Designing a Binder for a RidA Family Protein

The target is a bacterial member of the RidA family, whose best-known members clear reactive enamine and imine intermediates. The binder is a small designed protein. Both chains are numbered from their first residue.

Target sequence: MGRKIYTGKNVGASGPYSHVVDAGEYLFFSGQTAYNAIGYNGEKYDITTQTQKCFSHLSDVMAEANVTLDDVVKVNVYLTSMKYFDEMNAVYKELFKHPFPARTCVAVLELPLEADIEIECTVKRQA
Starting binder: GRRAVVLLLVIVEKNGRRAVWMLSNDAPDNPADIAKTAAELRERAEERIKRYKKSQGVTDADIKSIRLTVN

Predicted starting complex, target first:
Amino acid sequence: MGRKIYTGKNVGASGPYSHVVDAGEYLFFSGQTAYNAIGYNGEKYDITTQTQKCFSHLSDVMAEANVTLDDVVKVNVYLTSMKYFDEMNAVYKELFKHPFPARTCVAVLELPLEADIEIECTVKRQA
Amino acid sequence: GRRAVVLLLVIVEKNGRRAVWMLSNDAPDNPADIAKTAAELRERAEERIKRYKKSQGVTDADIKSIRLTVN
């Protein structure tokens, strides 16, 4: 019994961590940002787009582990300001249905790559 | 040039169990490159659906949504 890992297609390589660790019943996904929060013309993507990209990256890693967003039991949302909460939550509502996963949402001082949002998920493998 | 974000949301549901995938990629903001990116996302989604059909016994009738969005 050790750590089983998966790497998502179209998810960038990074530092000394796995995109997901499969611990059997539970899978722990590294947090994801939009990777490039600043568009080609120097304008940052709005929070709706950054949130969608976070979940897209998580979905890519989940696909390699044969799980989906519907298998998520805990979500951690990290924002650089709580002013982004409503916009983030509008995207979130499209992706999750009752019964909802547990959630923590907090504001942090800063995130990597100038991101305004980072999202981390925990999955329980369905029987 | 300006960049667009192309997104594809897929929902498959059978017997109360859902699979939800969000796929995305960036494209140069012009119709030809957006269309190319959308085609690539649809191809990726088809591969996931095919794998899910094989593993879970779902059919095309169980595909509840395939929604393309360009931001």

The site combines helices, including the stretch from T49 to E64, with loops around Y40, Y45 and N66 to T68. Acidic D60, E64, D70 and E94 lie among nonpolar patches and the basic K53 and K97. The binder meets it mainly with strands 1 and 2 and helix 1. At the outset, the backbone of binder M22 hydrogen-bonds to S56 and S59, while binder arginines pair with target acids.

All structures and binding outcomes here are computed estimates, drawn from predicted interfaces; none has been measured. Each mutant is built on the running best and compared with it.

1. The first edit is L7->Y, in strand 1, where the leucine lies against target Q52. The mutant is a much poorer predicted binder, and the running best stands. Y7 still meets Q52 and gains hydrogen bonds to it and to the backbone of T49. Perhaps the bulkier, more polar ring suits this place badly; the added contacts alone don't explain the loss.

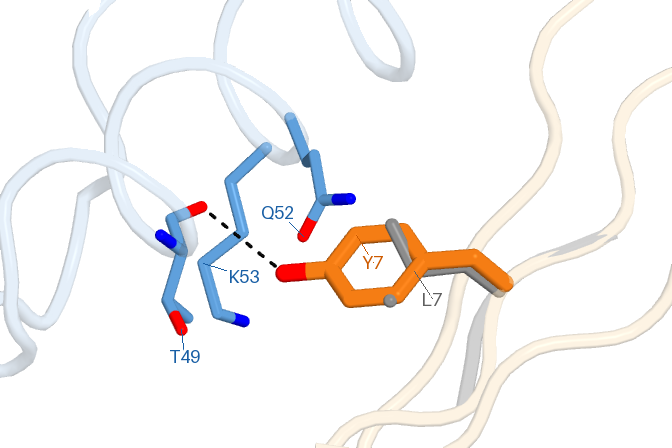
Close-up of L7->Y near target T49, Q52 and K53, with the old side chain gray, the new one orange and the target's residues blue. In every panel, a dashed line is a polar contact in that particular model; the discussion ignores those that don't recur across predictions.

2. R2->F changes a residue near the start of the binder that has no lasting contact with the target. The mutant is predicted to bind about as well as the running best, which is kept. F2 only grazes target N41, so the swap of charge for an aromatic ring probably has little to act on here.

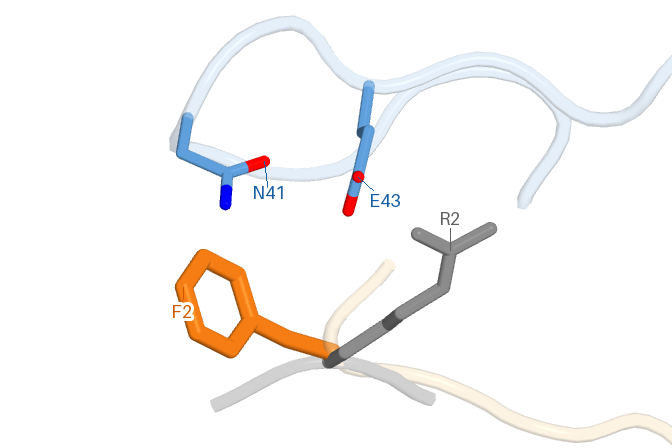
Close-up of R2->F near target N41 and E43.

3. R51->K is made in helix 1, where the arginine lightly touches target A63, E64 and N66. Predicted binding is essentially unchanged, and the edit is not carried forward. K51 hydrogen-bonds to N66, while binder R17 loses its packing against Q126. Both side chains are long and positively charged, which may be why they are interchangeable here.

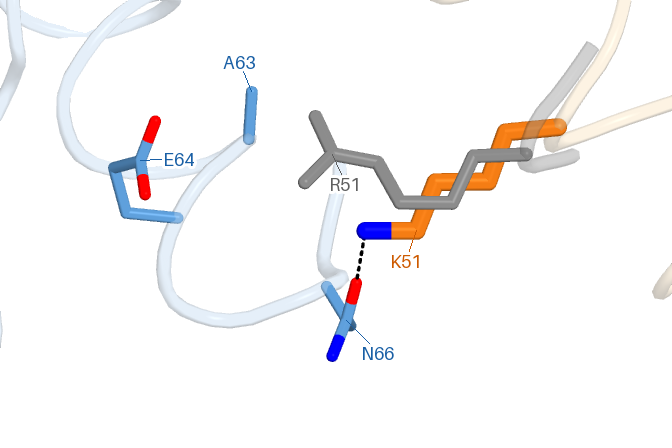
Close-up of R51->K near target A63, E64 and N66.

4. Two arginines change together: R18->K in strand 2 and R67->H in strand 3. R18 lies against target D70 and K97 and forms a salt bridge with D70; R67 forms one with E94. This pair makes a poorer predicted binder, so the running best remains. K18 keeps its packing but not its salt bridge, and H67 has no lasting contact. Weaker charge pairing is a likely cause, though the edits' shares can't be separated.

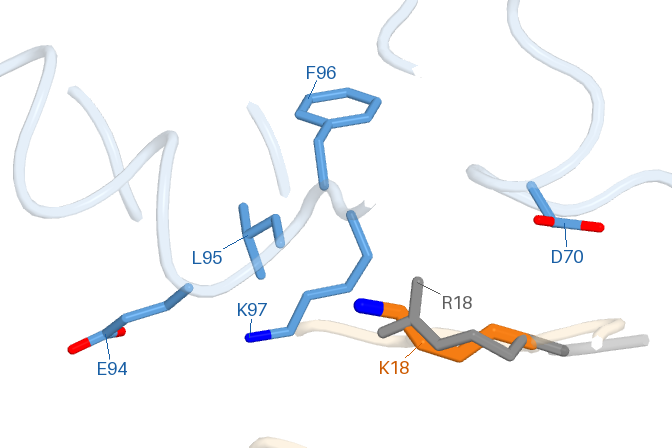
Close-up of R18->K near target D70, E94, L95, F96 and K97.

5. M22->T and S24->L both alter strand 2. M22 packs against target S56 and its backbone hydrogen-bonds to S56 and S59; S24 bonds to S56 through both backbone and side chain. Computed binding falls sharply, and neither edit is kept. T22 adds side-chain hydrogen bonds to the backbone of F55 and S56, while L24 moves onto Q52 and K53. L24 can't replace the serine's side-chain hydrogen bond, a possible part of the loss.

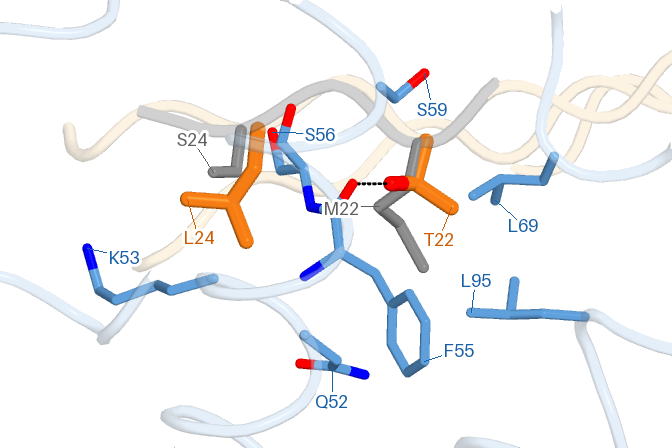
Close-up of M22->T and S24->L near target Q52, K53, F55, S56, S59, L69 and L95.

6. In strand 1, R3->N replaces an arginine resting on target Y40, and L9->F replaces a leucine that just reaches L95. Together they leave the predicted affinity about level, and the running best is retained. N3 now lightly touches Y45, while F9 packs against L95. The larger nonpolar ring may offset the shorter side chain at position 3.

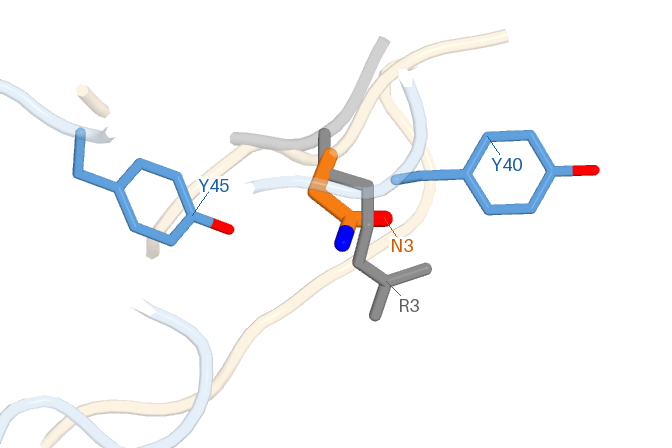
Close-up of R3->N near target Y40 and Y45.

7. L7->R and R44->F affect strand 1 and helix 1. L7 lies against target Q52; R44 forms a salt bridge with D60. The double mutant is a much poorer predicted binder and is set aside. R7 gains a salt bridge with E94, but F44 merely brushes K9, and binder V5 loses its packing on Y45 and K53. Phenylalanine can't replace the charge pairing with D60, which may contribute.

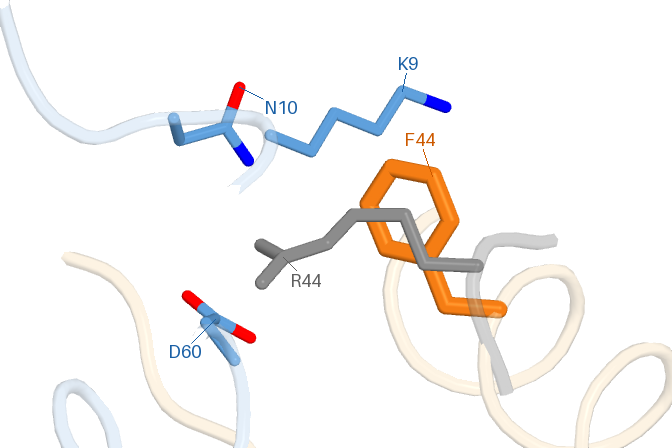
Close-up of R44->F near target K9, N10 and D60.

8. L23->Y in strand 2 and E47->V in helix 1 alter residues that lightly touch target S56 and K9, respectively. Predicted binding holds level, and the running best continues. Y23 grazes S56 and D60; V47 has no lasting contact. Elsewhere, binder R48 exchanges its salt bridge with D60 for a hydrogen bond to the backbone of V67. The edited side chains probably matter little because they sit at the margin.

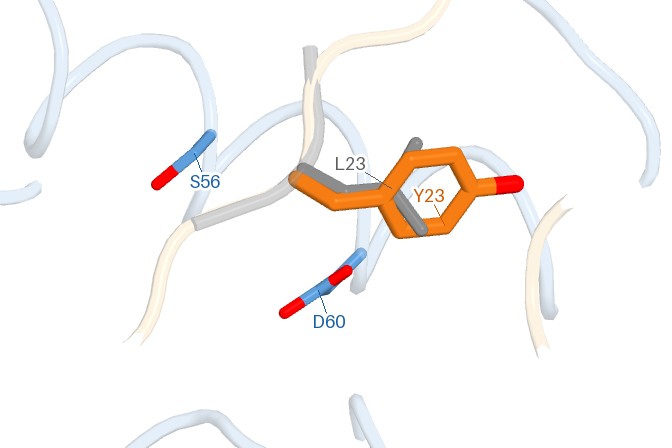
Close-up of L23->Y near target S56 and D60.

9. Two tyrosines enter strand 2: V20->Y, replacing a valine packed on target L69, and S24->Y, replacing a serine bonded to S56 through backbone and side chain. The result is a much poorer predicted binder, so both edits are dropped. The model gives no trustworthy arrangement, and new contacts can't be read. Two bulky rings may be too much for this strand, but neither can be blamed separately.

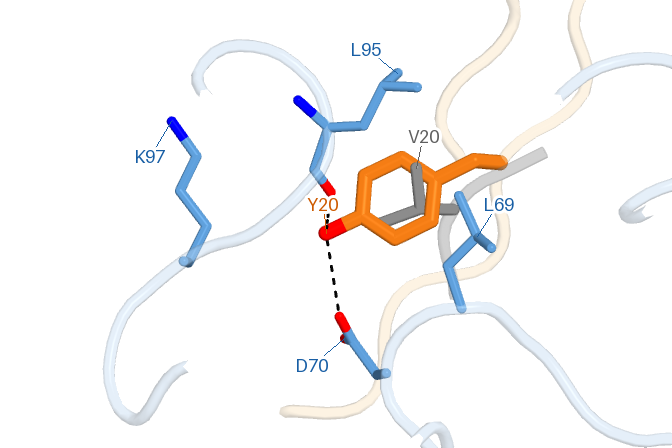
Close-up of V20->Y near target L69, D70, L95 and K97.

10. R51->L removes a helix 1 arginine lightly touching target A63, E64 and N66, while N71->S shortens a residue at the binder's end that hydrogen-bonds to T49 and Q52. The pair is a poorer predicted binder, and the running best stays. L51 has no lasting contact and S71 only skims T49. Lost polar contact is a plausible reason, with the two contributions unresolved.

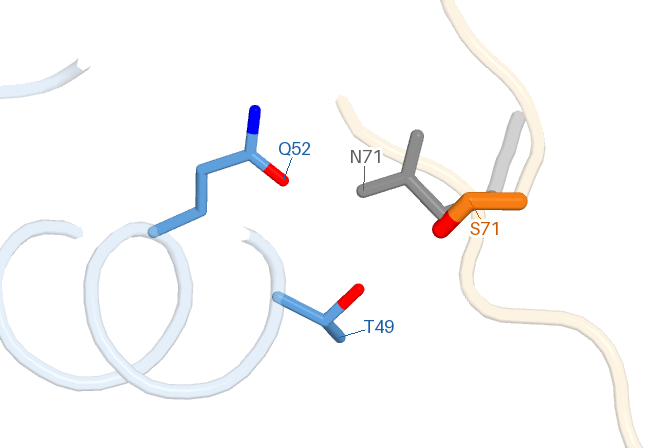
Close-up of N71->S near target T49 and Q52.

11. M22->G stands alone in strand 2, where the methionine packs on target S56 and its backbone bonds to S56 and S59. It is a poorer predicted binder than the running best, which is retained. G22 keeps only the backbone hydrogen bond to S56. The missing nonpolar side chain likely accounts for some of the loss.

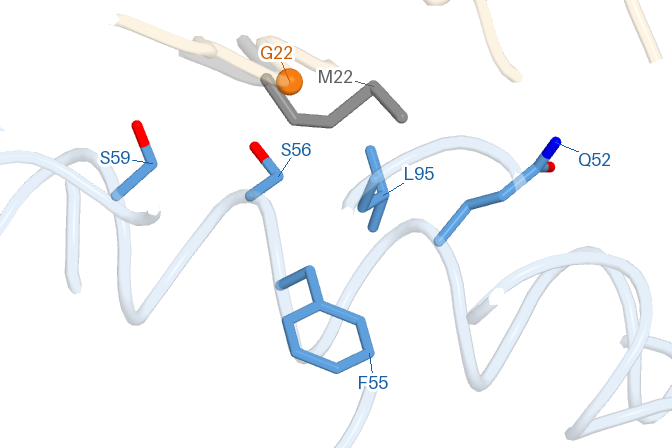
Close-up of M22->G near target Q52, F55, S56, S59 and L95.

12. N71->P returns to the binder's last residue, whose asparagine hydrogen-bonds to target T49 and Q52. Modelled binding is poorer, and the edit is rejected. P71 makes no lasting contact, and binder R3 also leaves Y40. Proline's side chain can't form the hydrogen bonds that asparagine's can, a probable reason.

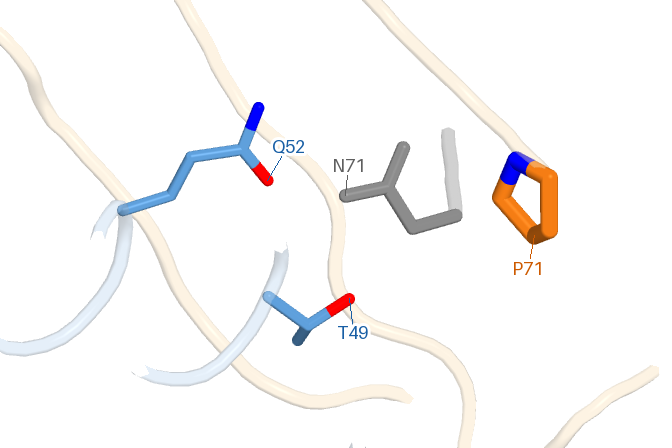
Close-up of N71->P near target T49 and Q52.

13. A19->G trims a small side chain in strand 2 that packs on target T68. This mutant is a better predicted binder and becomes the running best. G19 barely meets T68, but the backbone of neighboring V20 now hydrogen-bonds to it. M22 and S24 lose backbone bonds to S56. Glycine's small size may let the strand settle more favorably against the loop.

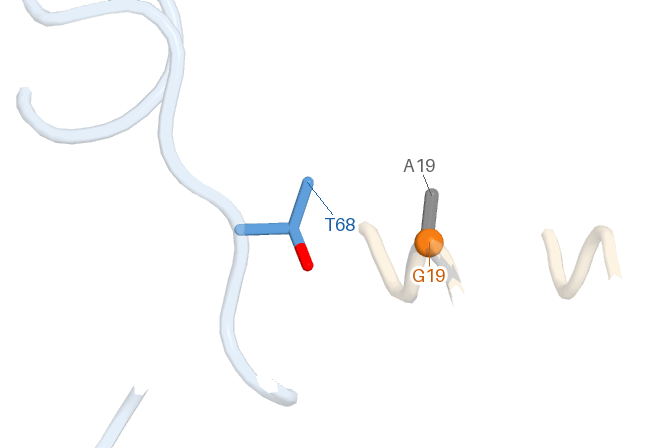
Close-up of A19->G near target T68.

14. On this new background, V5->I and L9->F change strand 1. V5 packs on target Y45, T49 and K53; L9 lightly touches E94 and L95. The double mutant is a much poorer predicted binder, and the running best holds. I5 loses K53, while F9 packs on L95. The bulkier side chains may fit badly, but the contacts don't show which edit is responsible.

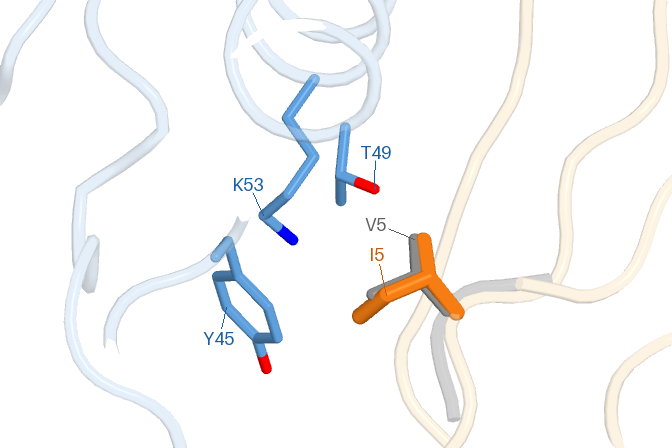
Close-up of V5->I near target Y45, T49 and K53.

15. L9->R puts a charge where the strand 1 leucine lightly touches target E94 and L95. It proves a poorer predicted binder, so the running best is unchanged. R9 hydrogen-bonds to the backbone of E94 and packs on L95. Even so, placing a charged group beside nonpolar L95 may be costly.

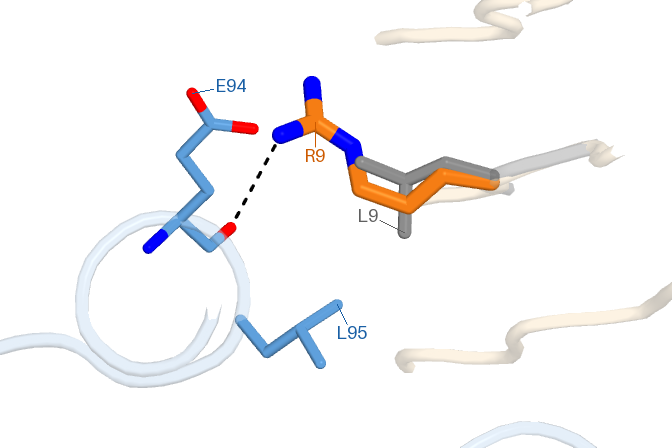
Close-up of L9->R near target E94 and L95.

16. E13->R in strand 1 alters a residue grazing target K97, and W21->F in strand 2 alters a tryptophan resting on T68. Together they give a better predicted binder, the new running best. R13 has no lasting contact; F21 reaches A63 as well as T68. V5 loses its contacts with Y45, T49 and K53, while V6 gains packing on Q52. A smaller aromatic ring may fit better, but E13->R could also contribute.

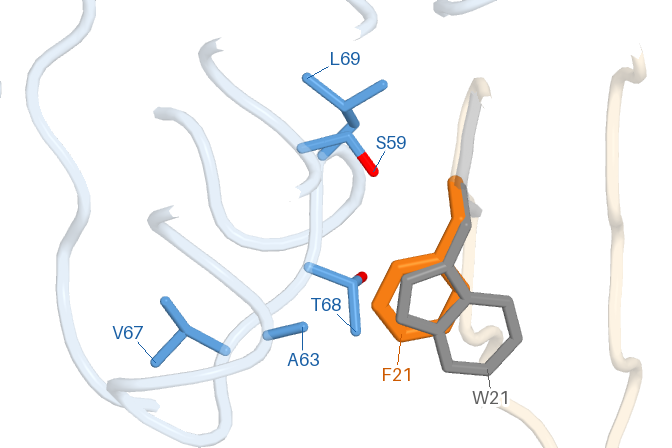
Close-up of W21->F near target S59, A63, V67, T68 and L69.

17. R2->F is tried again, now with N25->G in strand 2. R2 currently packs on and hydrogen-bonds to target Y45, and its backbone bonds with K44 and D46; N25 has no lasting contact. The pair is a better predicted binder and is carried forward. F2 only grazes Y45, and G25 touches nothing steadily. The contacts don't explain the gain, nor which edit brings it.

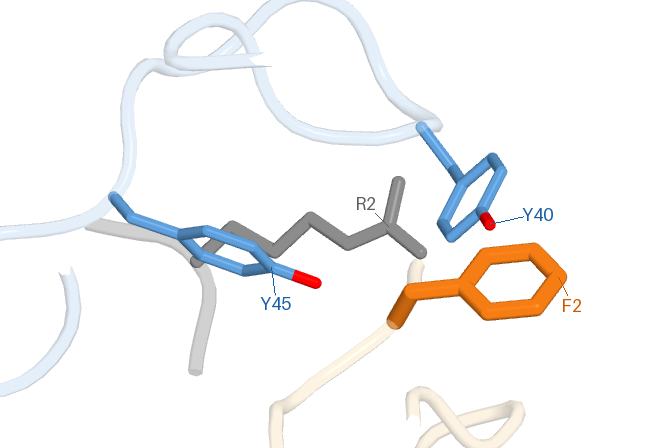
Close-up of R2->F near target Y40 and Y45, with the old binder laid onto the new pose.

18. F21->Y adds a hydroxyl group to the strand 2 ring that packs on target T68. Predicted binding is about the same, and F21 stays in the running best. Y21 packs on both A63 and T68. The shared aromatic ring probably matters more here than the added polar group.

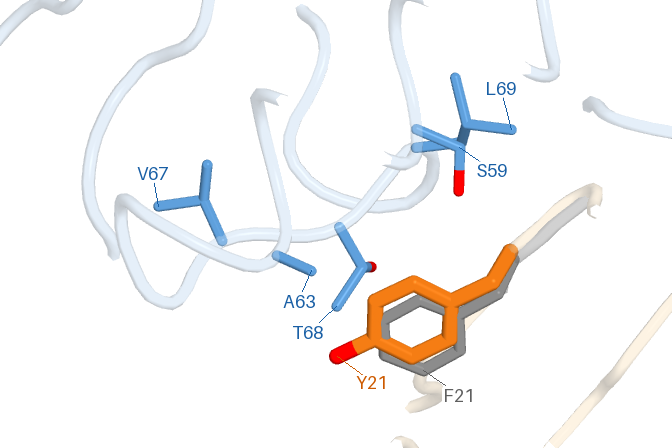
Close-up of F21->Y near target S59, A63, V67, T68 and L69.

The overall best is the mutant carrying R2->F, E13->R, A19->G, W21->F and N25->G, a much better predicted binder than the starting design.

Final binder: GFRAVVLLLVIVRKNGRRGVFMLSGDAPDNPADIAKTAAELRERAEERIKRYKKSQGVTDADIKSIRLTVN

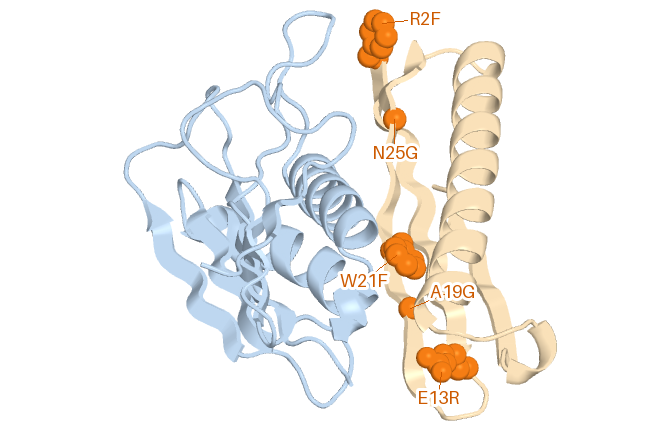
The whole final complex, with the target pale blue, the binder pale orange and the side chains that differ from the start shown as orange spheres.

What this target wants from a binder

The predictions favor a strand 2 that lies close to the target. Position 19 does best with glycine beside T68, and position 21 accepts phenylalanine or tyrosine there. M22 deserves to stay: its nonpolar side chain meets Q52, F55, S56 and L95 in the final model, and glycine alone weakens predicted binding. V20 and S24 are also best left alone, though their replacements were tested only in combinations.

Around this strand, positive charge suits the target's acids. R18 pairs with D70, R44 and R48 with D60, and R51 with E64. Lysine is tolerated at 51, at least in the starting background; the evidence for R18 and R44 comes from paired edits.

In strand 1, leucine is favored at position 7 over tyrosine and, less certainly, arginine. Position 9 should avoid arginine; phenylalanine there has mixed results, always alongside another edit. N71 is worth keeping at the chain's end, where proline does worse. Above all, an added contact is no guarantee of a better predicted binder: side chains must also suit their surroundings in size and polarity.